The target is the Activator of Hsp90 ATPase AHSA1-like N-terminal domain-containing protein from Capsaspora owczarzaki.

Target sequence: MLRHDVQVAKQPRRGTRTEHERDVSAWATARLKAVLAALKHEDERVKIRVASVTTVEGEANIVFPRGKKRAGYEFAAKVKVEVTPAGASSAATGTLEFPYICDDVSNHAYEIKLVFADKAAQALLDDYRSVFLDAVRTQFYDELMLQ

Starting binder sequence: MNVKGKILSPKIVSEFLKILFAIAKKLKKAVAKNEEDKYDGLLDATEANIRMTYELKDRTTSKKLQQQAAELIRELARIWLSLNVLISRRDARQ

Modelled complex:
Amino acid sequence: MLRHDVQVAKQPRRGTRTEHERDVSAWATARLKAVLAALKHEDERVKIRVASVTTVEGEANIVFPRGKKRAGYEFAAKVKVEVTPAGASSAATGTLEFPYICDDVSNHAYEIKLVFADKAAQALLDDYRSVFLDAVRTQFYDELMLQ
Amino acid sequence: MNVKGKILSPKIVSEFLKILFAIAKKLKKAVAKNEEDKYDGLLDATEANIRMTYELKDRTTSKKLQQQAAELIRELARIWLSLNVLISRRDARQ
């Protein structure tokens, strides 16, 4: 029975990947870029959009320690954002920095730094940190775990 | 809701962070010994120290100490990621 080329375990294996370790850095980099590029928010106080994703650097792999699938990852990213307060005629531009996007067990409390010359725009954007963190958690981390 | 998130003095938080940094150094050295039968205990210890560092970070309003805690979490997370790889490789040989 097991002498046939067709294995008993019909597992959805990828060619060169191993069962215990798979590098998914290219996918994760592209996914994180897409998630960050799509960040936006608009309400009666402000319009916030990403003008560009300037850097995304890092690596990710899938491993199976003690038989359990885990996505190990570590990234740093920077995005250029535009903030338009309600009633303003022009946007304030600055940078949203993610100095550390990594698997840290359970909290996934990614850090964000705001770098704006216009401190009023920076203070306004600070009220919306959770919008951006939640997007990264749900659209990047959750999808990575499906790989 | 409860008092377990109560703010501690910066001096107390700083002392605990020094201890946790020293533990991180010991964990890193222990992983480097390549004693595969110890990896599971080291993983559990590293996870526990990450959680303690997060709790400590929430116990201060000092920006400097919060940043130091975040740096320690990064170091511990790298140890944790390394152990996940090492354990996965060990398990594949069994």
């Amino acid at each position: 029975m097991l002498r046939h080329d067709v294995q008993v375990a019909k597992q959805p294996r990828r060619g060169t990947r191993t069962e215990h370790e798979r590098d998914v850095s290219a996918w994760a980099t592209a996914r994180l870029k897409a998630v960050l590029a799509a960040l936006k928010h608009e309400d009666e106080r402000v319009k916030i959009r990403v003008a560009s994703v300037t850097t995304v650097e890092g690596e990710a792999n899938i491993v199976f320690p003690r038989g359990k699938k885990r996505a190990g990852y570590e990234f740093a990213a920077k995005v250029k954002v535009e903030v338009t307060p309600a009633g303003a005629s022009s946007a304030a531009t600055g940078t949203l920095e993610f100095p550390y996007i990594c698997d840290d067990v359970s909290n996934h409390a990614y850090e964000i730094k705001l770098v704006f010359a216009d401190k009023a725009a920076q203070a306004l954007l600070d009220d919306y940190r959770s919008v951006f963190l939640d997007a990264v958690r749900t659209q990047f981390y959750d999808e990575l775990m499906l790989q | 809701m409860n008092v377990k998130g109560k703010i501690l003095s910066p001096k107390i938080v700083s002392e605990f962070l020094k201890i946790l940094f020293a533990i991180a150094k010991k964990l890193k050295k222990a992983v480097a010994k390549n004693e595969e039968d110890k990896y599971d205990g080291l993983l559990d210890a590293t996870e526990a120290n990450i959680r303690m560092t997060y709790e400590l970070k929430d116990r201060t309003t000092s920006k400097k100490l919060q940043q130091q805690a975040a740096e320690l979490i990064r170091e511990l997370a790298r140890i944790w990621l390394s152990l996940n790889v090492l354990i996965s490789r060990r398990d594949a040989r069994q």

All structures and binding changes described here are computational predictions, not experimental observations.

Mutant Lys57Arg + Ser88Lys + Arg89Ala is predicted to be strongly affinity-reducing. In the starting binder, Lys57 pairs with target Glu111 and Arg89 with target Glu21, while Ser88 hydrogen-bonds to the backbone of target His20 and Phe64. The mutant has no reliable placement on the target, so the loss cannot be traced to one substitution.

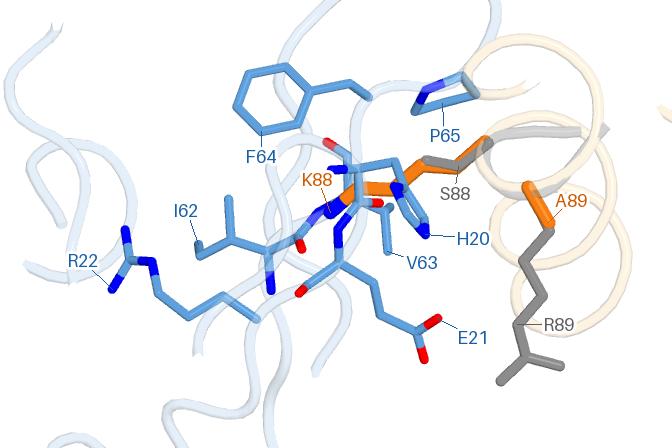
Ser88Lys + Arg89Ala laid onto the earlier pose near target His20, Glu21 and Phe64, with old side chains gray, new ones orange and target residues blue. These views use one predicted model apiece and draw its polar contacts as dashes; a bond that most other predictions lack is treated as absent in the text.

Relative to the running best, still the starting binder, Ala70Lys + Ser82Ile is predicted to bind better. Both positions lie on helix 3. Ala70 only grazes target Glu111, whereas the longer, positive lysine forms a salt bridge with it. Position 82 has no lasting target contact either way. The bridge is a plausible cause, though it is not tested alone. Both substitutions carry forward.

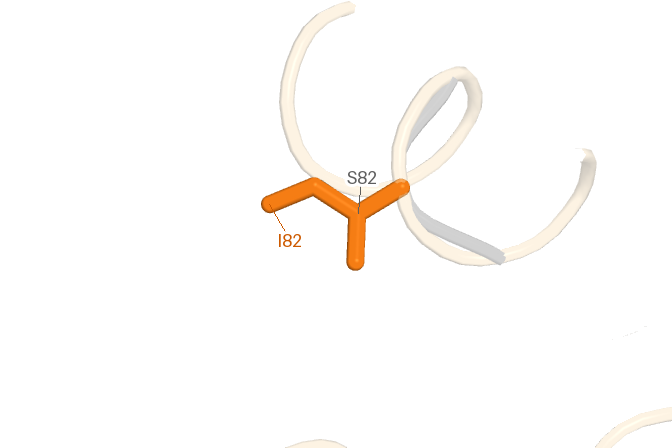
Ser82Ile, with the old binder laid onto the new pose and no target residue near enough to draw.

For Arg89Phe, predicted affinity is lower than for the running best. Phenylalanine lies against target Lys10, Arg17 and Glu21, but gives up arginine's salt bridge to Glu21, on a target strand. Packing among these charged side chains seems a poor substitute for charge pairing, and Arg89 stays.

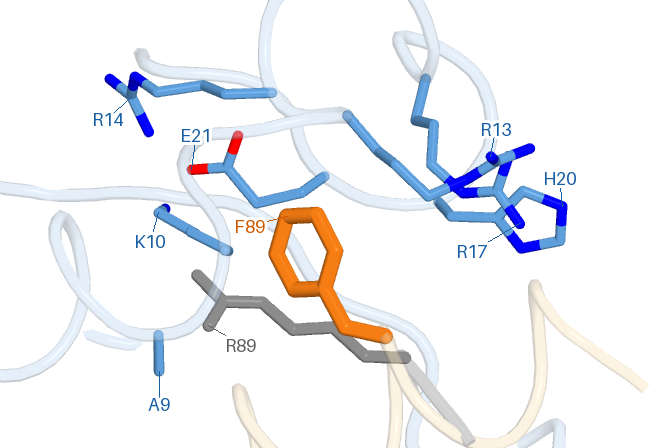
Arg89Phe with target Lys10, Arg17, His20 and Glu21.

The Leu81Arg mutant is a keeper, predicted to bind the target better. Leucine on helix 3 simply rests on target Gly72. Arginine keeps that contact, adds salt bridges to target Glu74 and Asp103, and hydrogen-bonds to the Asp103 backbone. Its long stem can apparently cross the glycine, which has no side chain in the way, and deliver a positive charge between an acidic strand residue and an acidic loop.

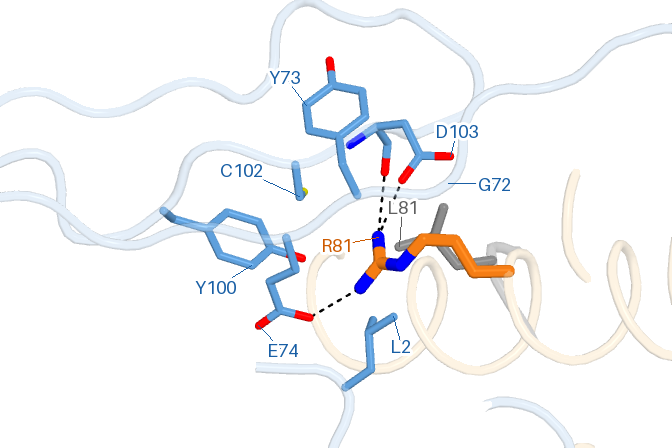
Leu81Arg with target Gly72, Glu74 and Asp103.

Ala45Glu + Lys70Ser + Trp80Arg improves predicted binding. Position 45 makes no steady contact before or after, and Ser70 loses the bridge to target Glu111. Trp80 packs against target Arg70, Asp103, Asp104 and Val105; arginine exchanges this for a hydrogen bond to the Asp103 backbone. Binder Tyr54 also switches its hydrogen bond to the backbone of target Asp104. A positive side chain may suit this acidic loop, but no substitution is isolated. All three join the running best.

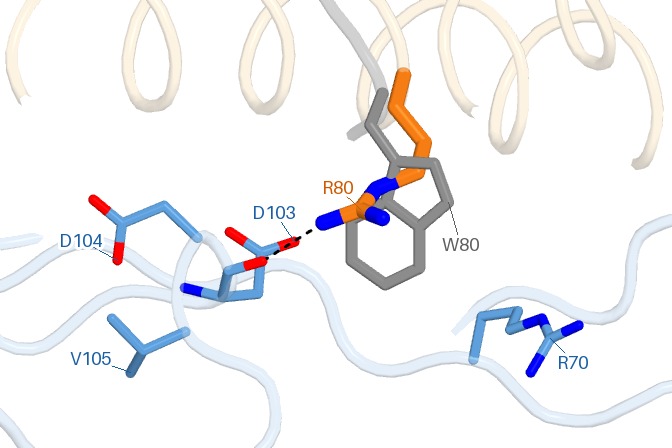
Trp80Arg with target Arg70, Asp103, Asp104 and Val105.

Mutant Arg80Trp + Arg81Pro is classed as strongly affinity-reducing in the prediction and is discarded. Both arginines lose their hold on target Asp103, and the binder adopts a different pose, with Trp80 against target Pro85, Ala120, Ala121 and Leu124. Tryptophan is tolerated here in earlier designs, so suspicion falls on proline, which removes a charge and tends to disrupt helices.

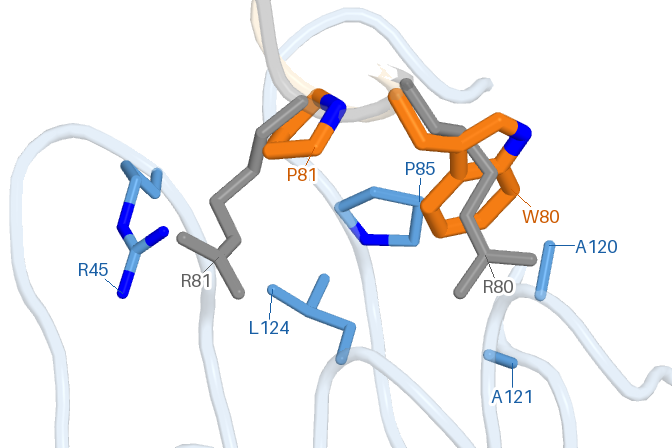
Arg80Trp + Arg81Pro near target Pro85, Ala120 and Leu124, with the old binder laid onto the new pose.

Compared with the running best, Ile73Leu + Arg78Phe + Arg89Met is expected to bind worse and is set aside. Leu73 only brushes target Asp104, where isoleucine packs against it. Phe78 trades a salt bridge with target Glu74 for contact with target Leu2, and Met89 trades the bridge with target Glu21 for target Ala9 and His20. The new nonpolar contacts seem not to repay the lost charge pairs.

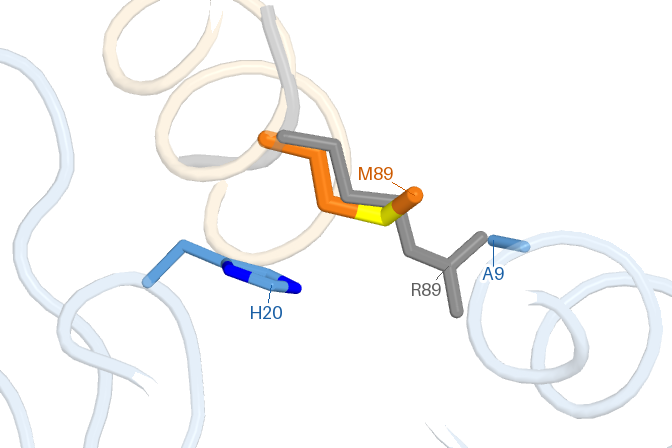
Arg89Met with target Ala9 and His20, the old binder laid onto the new pose.

With Arg81Asn + Asn84Gln + Ala92Val, computed affinity is far lower, and nothing carries forward. Short, neutral Asn81 hardly reaches target Gly72, Tyr73 and Asp103, and the salt bridges disappear. Gln84 keeps target Pro65 and adds target Arg70, while Val92 still rests on target His20. Position 81 is the likeliest cause, although binder Ser88 also loses some packing.

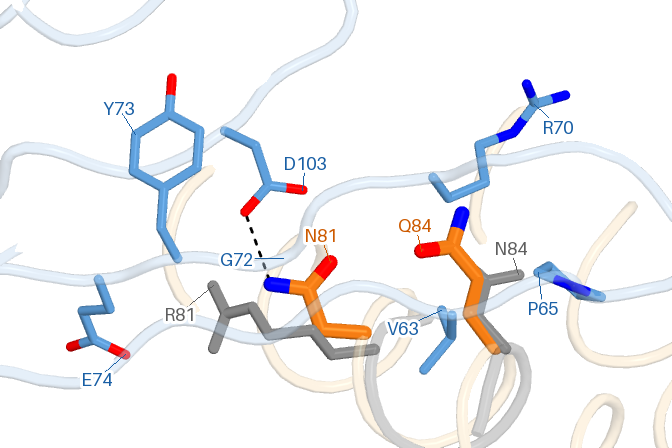
Arg81Asn + Asn84Gln with target Pro65, Arg70, Gly72, Glu74 and Asp103.

The Arg80Glu + Arg89Glu mutant is dropped, with much worse predicted binding. Glu80 finds a salt bridge to target Arg70 but loses the backbone bond to target Asp103. Glu89 puts a negative charge beside target Glu21, turning attraction into likely repulsion. Binder Tyr54 and Ile73 also lose contacts with target Asp104. The added acids appear mismatched to these acidic patches.

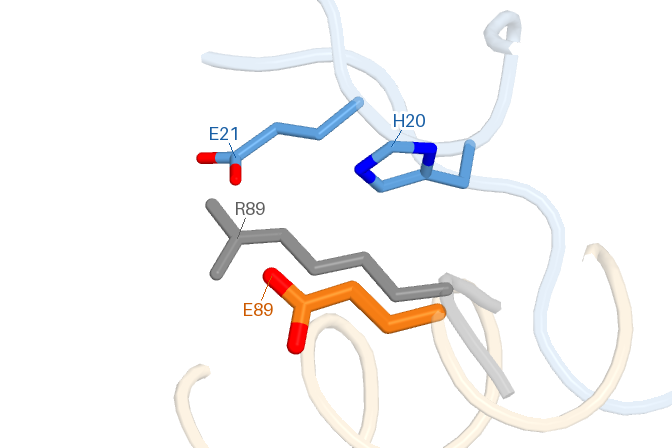
Arg89Glu with target His20 and Glu21.

Arg78Gln + Arg89Leu weakens binding in the model, so both arginines stay. Gln78 still reaches target Glu74, but with a neutral hydrogen bond in place of a salt bridge. Leu89 makes only glancing contact with target Glu21. The loss at 89 echoes the phenylalanine mutant, leaving the separate cost at 78 unknown.

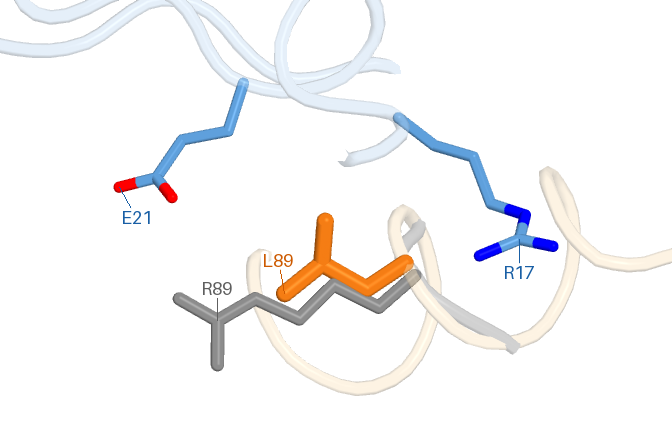
Arg89Leu with target Arg17 and Glu21.

Mutant Arg81Gln has a predicted classification of strongly affinity-reducing and is not kept. Glutamine still covers target Gly72 and hydrogen-bonds to target Asn61, but cannot form salt bridges with target Glu74 and Asp103. The pose shifts, and binder Tyr54, Ile73 and Ala77 lose contacts with target Asp104. This suggests that Arg81 helps seat the binder against the whole acidic loop.

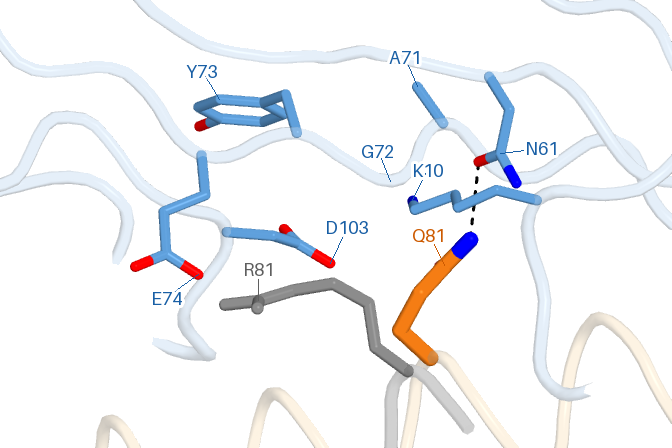
Arg81Gln with target Asn61, Gly72, Glu74 and Asp103.

Against the running best, Arg74Lys is predicted to bind worse. Binder Arg74 packs against target Tyr100, Cys102 and Asp104. Lysine keeps only Tyr100, adding a backbone hydrogen bond there, and binder Ala77 loses contact with target Asp104. Charge is unchanged, so arginine's broad, flat tip may simply fit this loop better. Arg74 is retained.

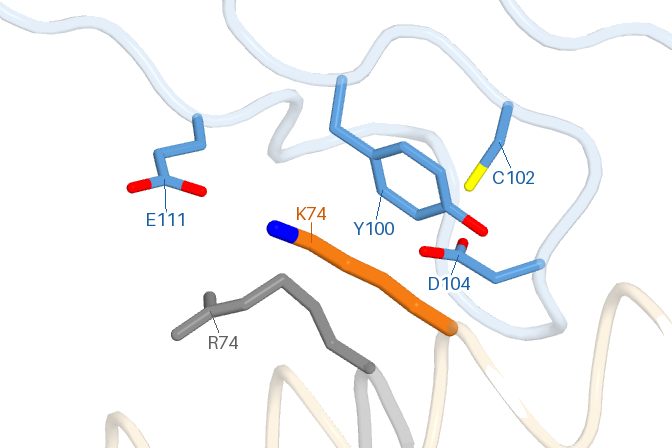
Arg74Lys with target Tyr100, Cys102 and Asp104.

For Lys26Glu + Glu35Asp + Ser88Ala, predicted affinity is similar, and the running best is unchanged. Positions 26, on helix 1, and 35, in a loop, have no steady target contact. Ala88 still touches target Val63 but loses serine's hydrogen bonds to the backbone of target His20 and Phe64. Those bonds may contribute little, unless the other substitutions compensate.

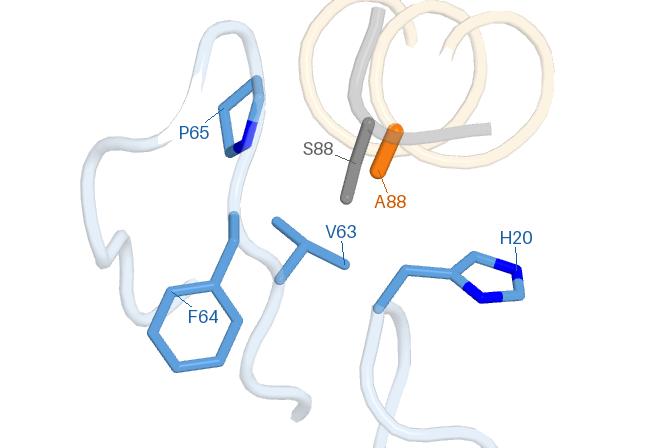
Ser88Ala with target His20, Val63, Phe64 and Pro65.

The Leu43Tyr + Arg81Leu mutant is a drop, expected to bind far worse. On helix 2, Leu43 skims target Arg66, whereas tyrosine hydrogen-bonds to target Arg70. Leu81 keeps only target Gly72, and the pose shifts. Since this reverses the favorable Leu81Arg substitution, the missing salt bridges probably outweigh anything tyrosine adds.

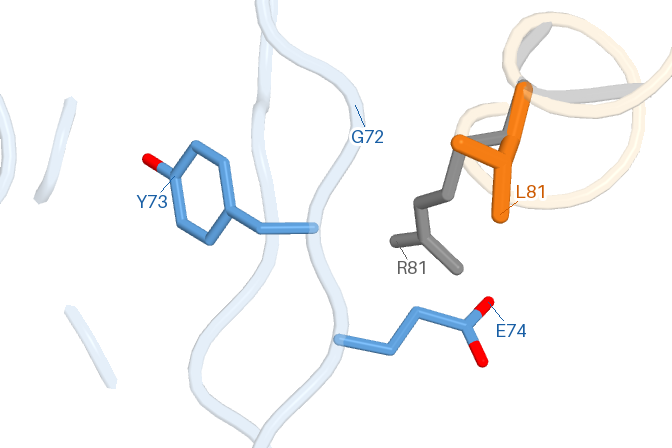
Arg81Leu with target Gly72, Tyr73 and Glu74, the old binder laid onto the new pose.

Arg81Lys greatly weakens predicted binding and is rejected. Lysine retains the positive charge and the contact with target Gly72, but pairs with target Glu59 instead of Glu74 and Asp103. Charge alone therefore seems insufficient. Arginine's longer reach and forked guanidinium group probably let it span acids that lysine's single amine does not.

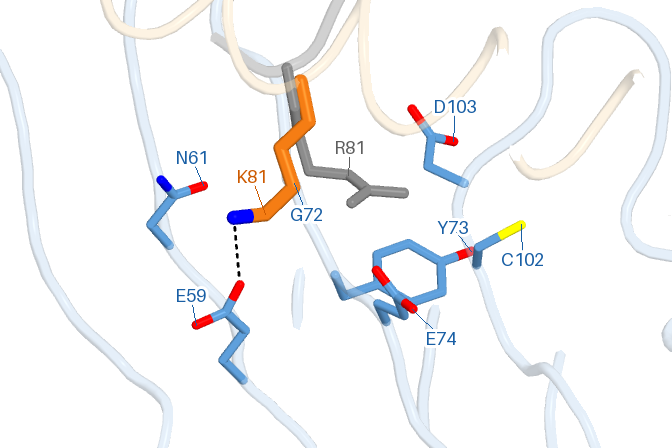
Arg81Lys with target Glu59, Gly72, Glu74 and Asp103.

Mutant Arg74Lys + Arg81Tyr + Ser88Ile is predicted to be strongly affinity-reducing and is discarded. It replaces the arginines facing the target's Tyr100–Asp104 loop and puts a branched side chain where serine meets target Val63, Phe64 and Pro65. No dependable pose emerges to explain the result, though it agrees with the single substitutions at 74 and 81.

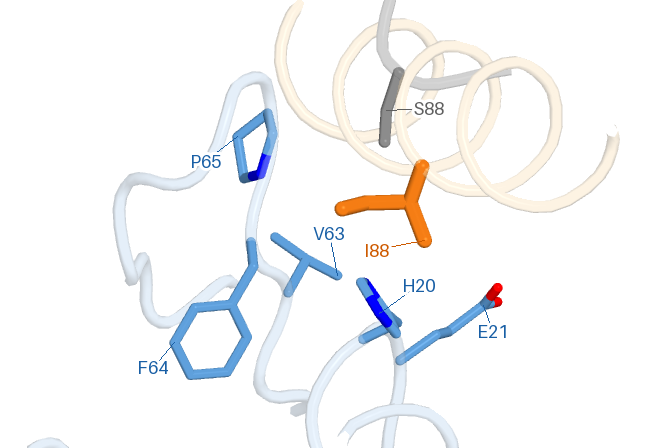
Ser88Ile with target His20, Val63, Phe64 and Pro65.

The best design overall carries Ala45Glu + Ala70Ser + Trp80Arg + Leu81Arg + Ser82Ile. It is predicted to bind far better than the starting binder, with a confidently modelled interface.

Final binder sequence: MNVKGKILSPKIVSEFLKILFAIAKKLKKAVAKNEEDKYDGLLDETEANIRMTYELKDRTTSKKLQQQASELIRELARIRRILNVLISRRDARQ

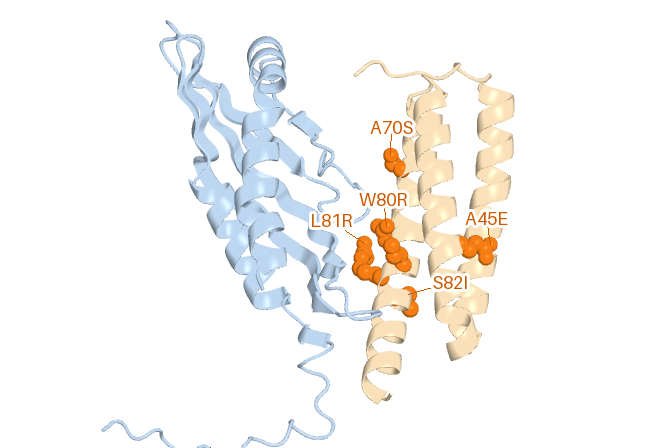
The final complex, with the target pale blue, the binder pale orange and side chains that differ from the start as orange spheres.

The predictions favor a binder whose helix 3 presents arginines to the target's acidic patches. The clearest preference is Arg81, lying over target Gly72 and pairing with target Glu74 and Asp103. Single substitutions also support Arg74 against the target's Tyr100–Asp104 loop and Arg89 opposite target Glu21. Arg78 at target Glu74 and Arg80 at the target Asp103 backbone fit the pattern, but are tested only in combinations.

Around these, binder Tyr54, Ile73 and Ala77 meet target Asp104, Asn84 and Ile87 pack on target Pro65, and Asp40 and Asp91 engage target Arg66. A small residue, serine or alanine, appears to suit position 88; larger ones occur only in combinations that lose a reliable pose. The predictions argue against neutral side chains or proline at 81, nonpolar or acidic ones at 89, and treating lysine as equivalent to arginine at 74 or 81.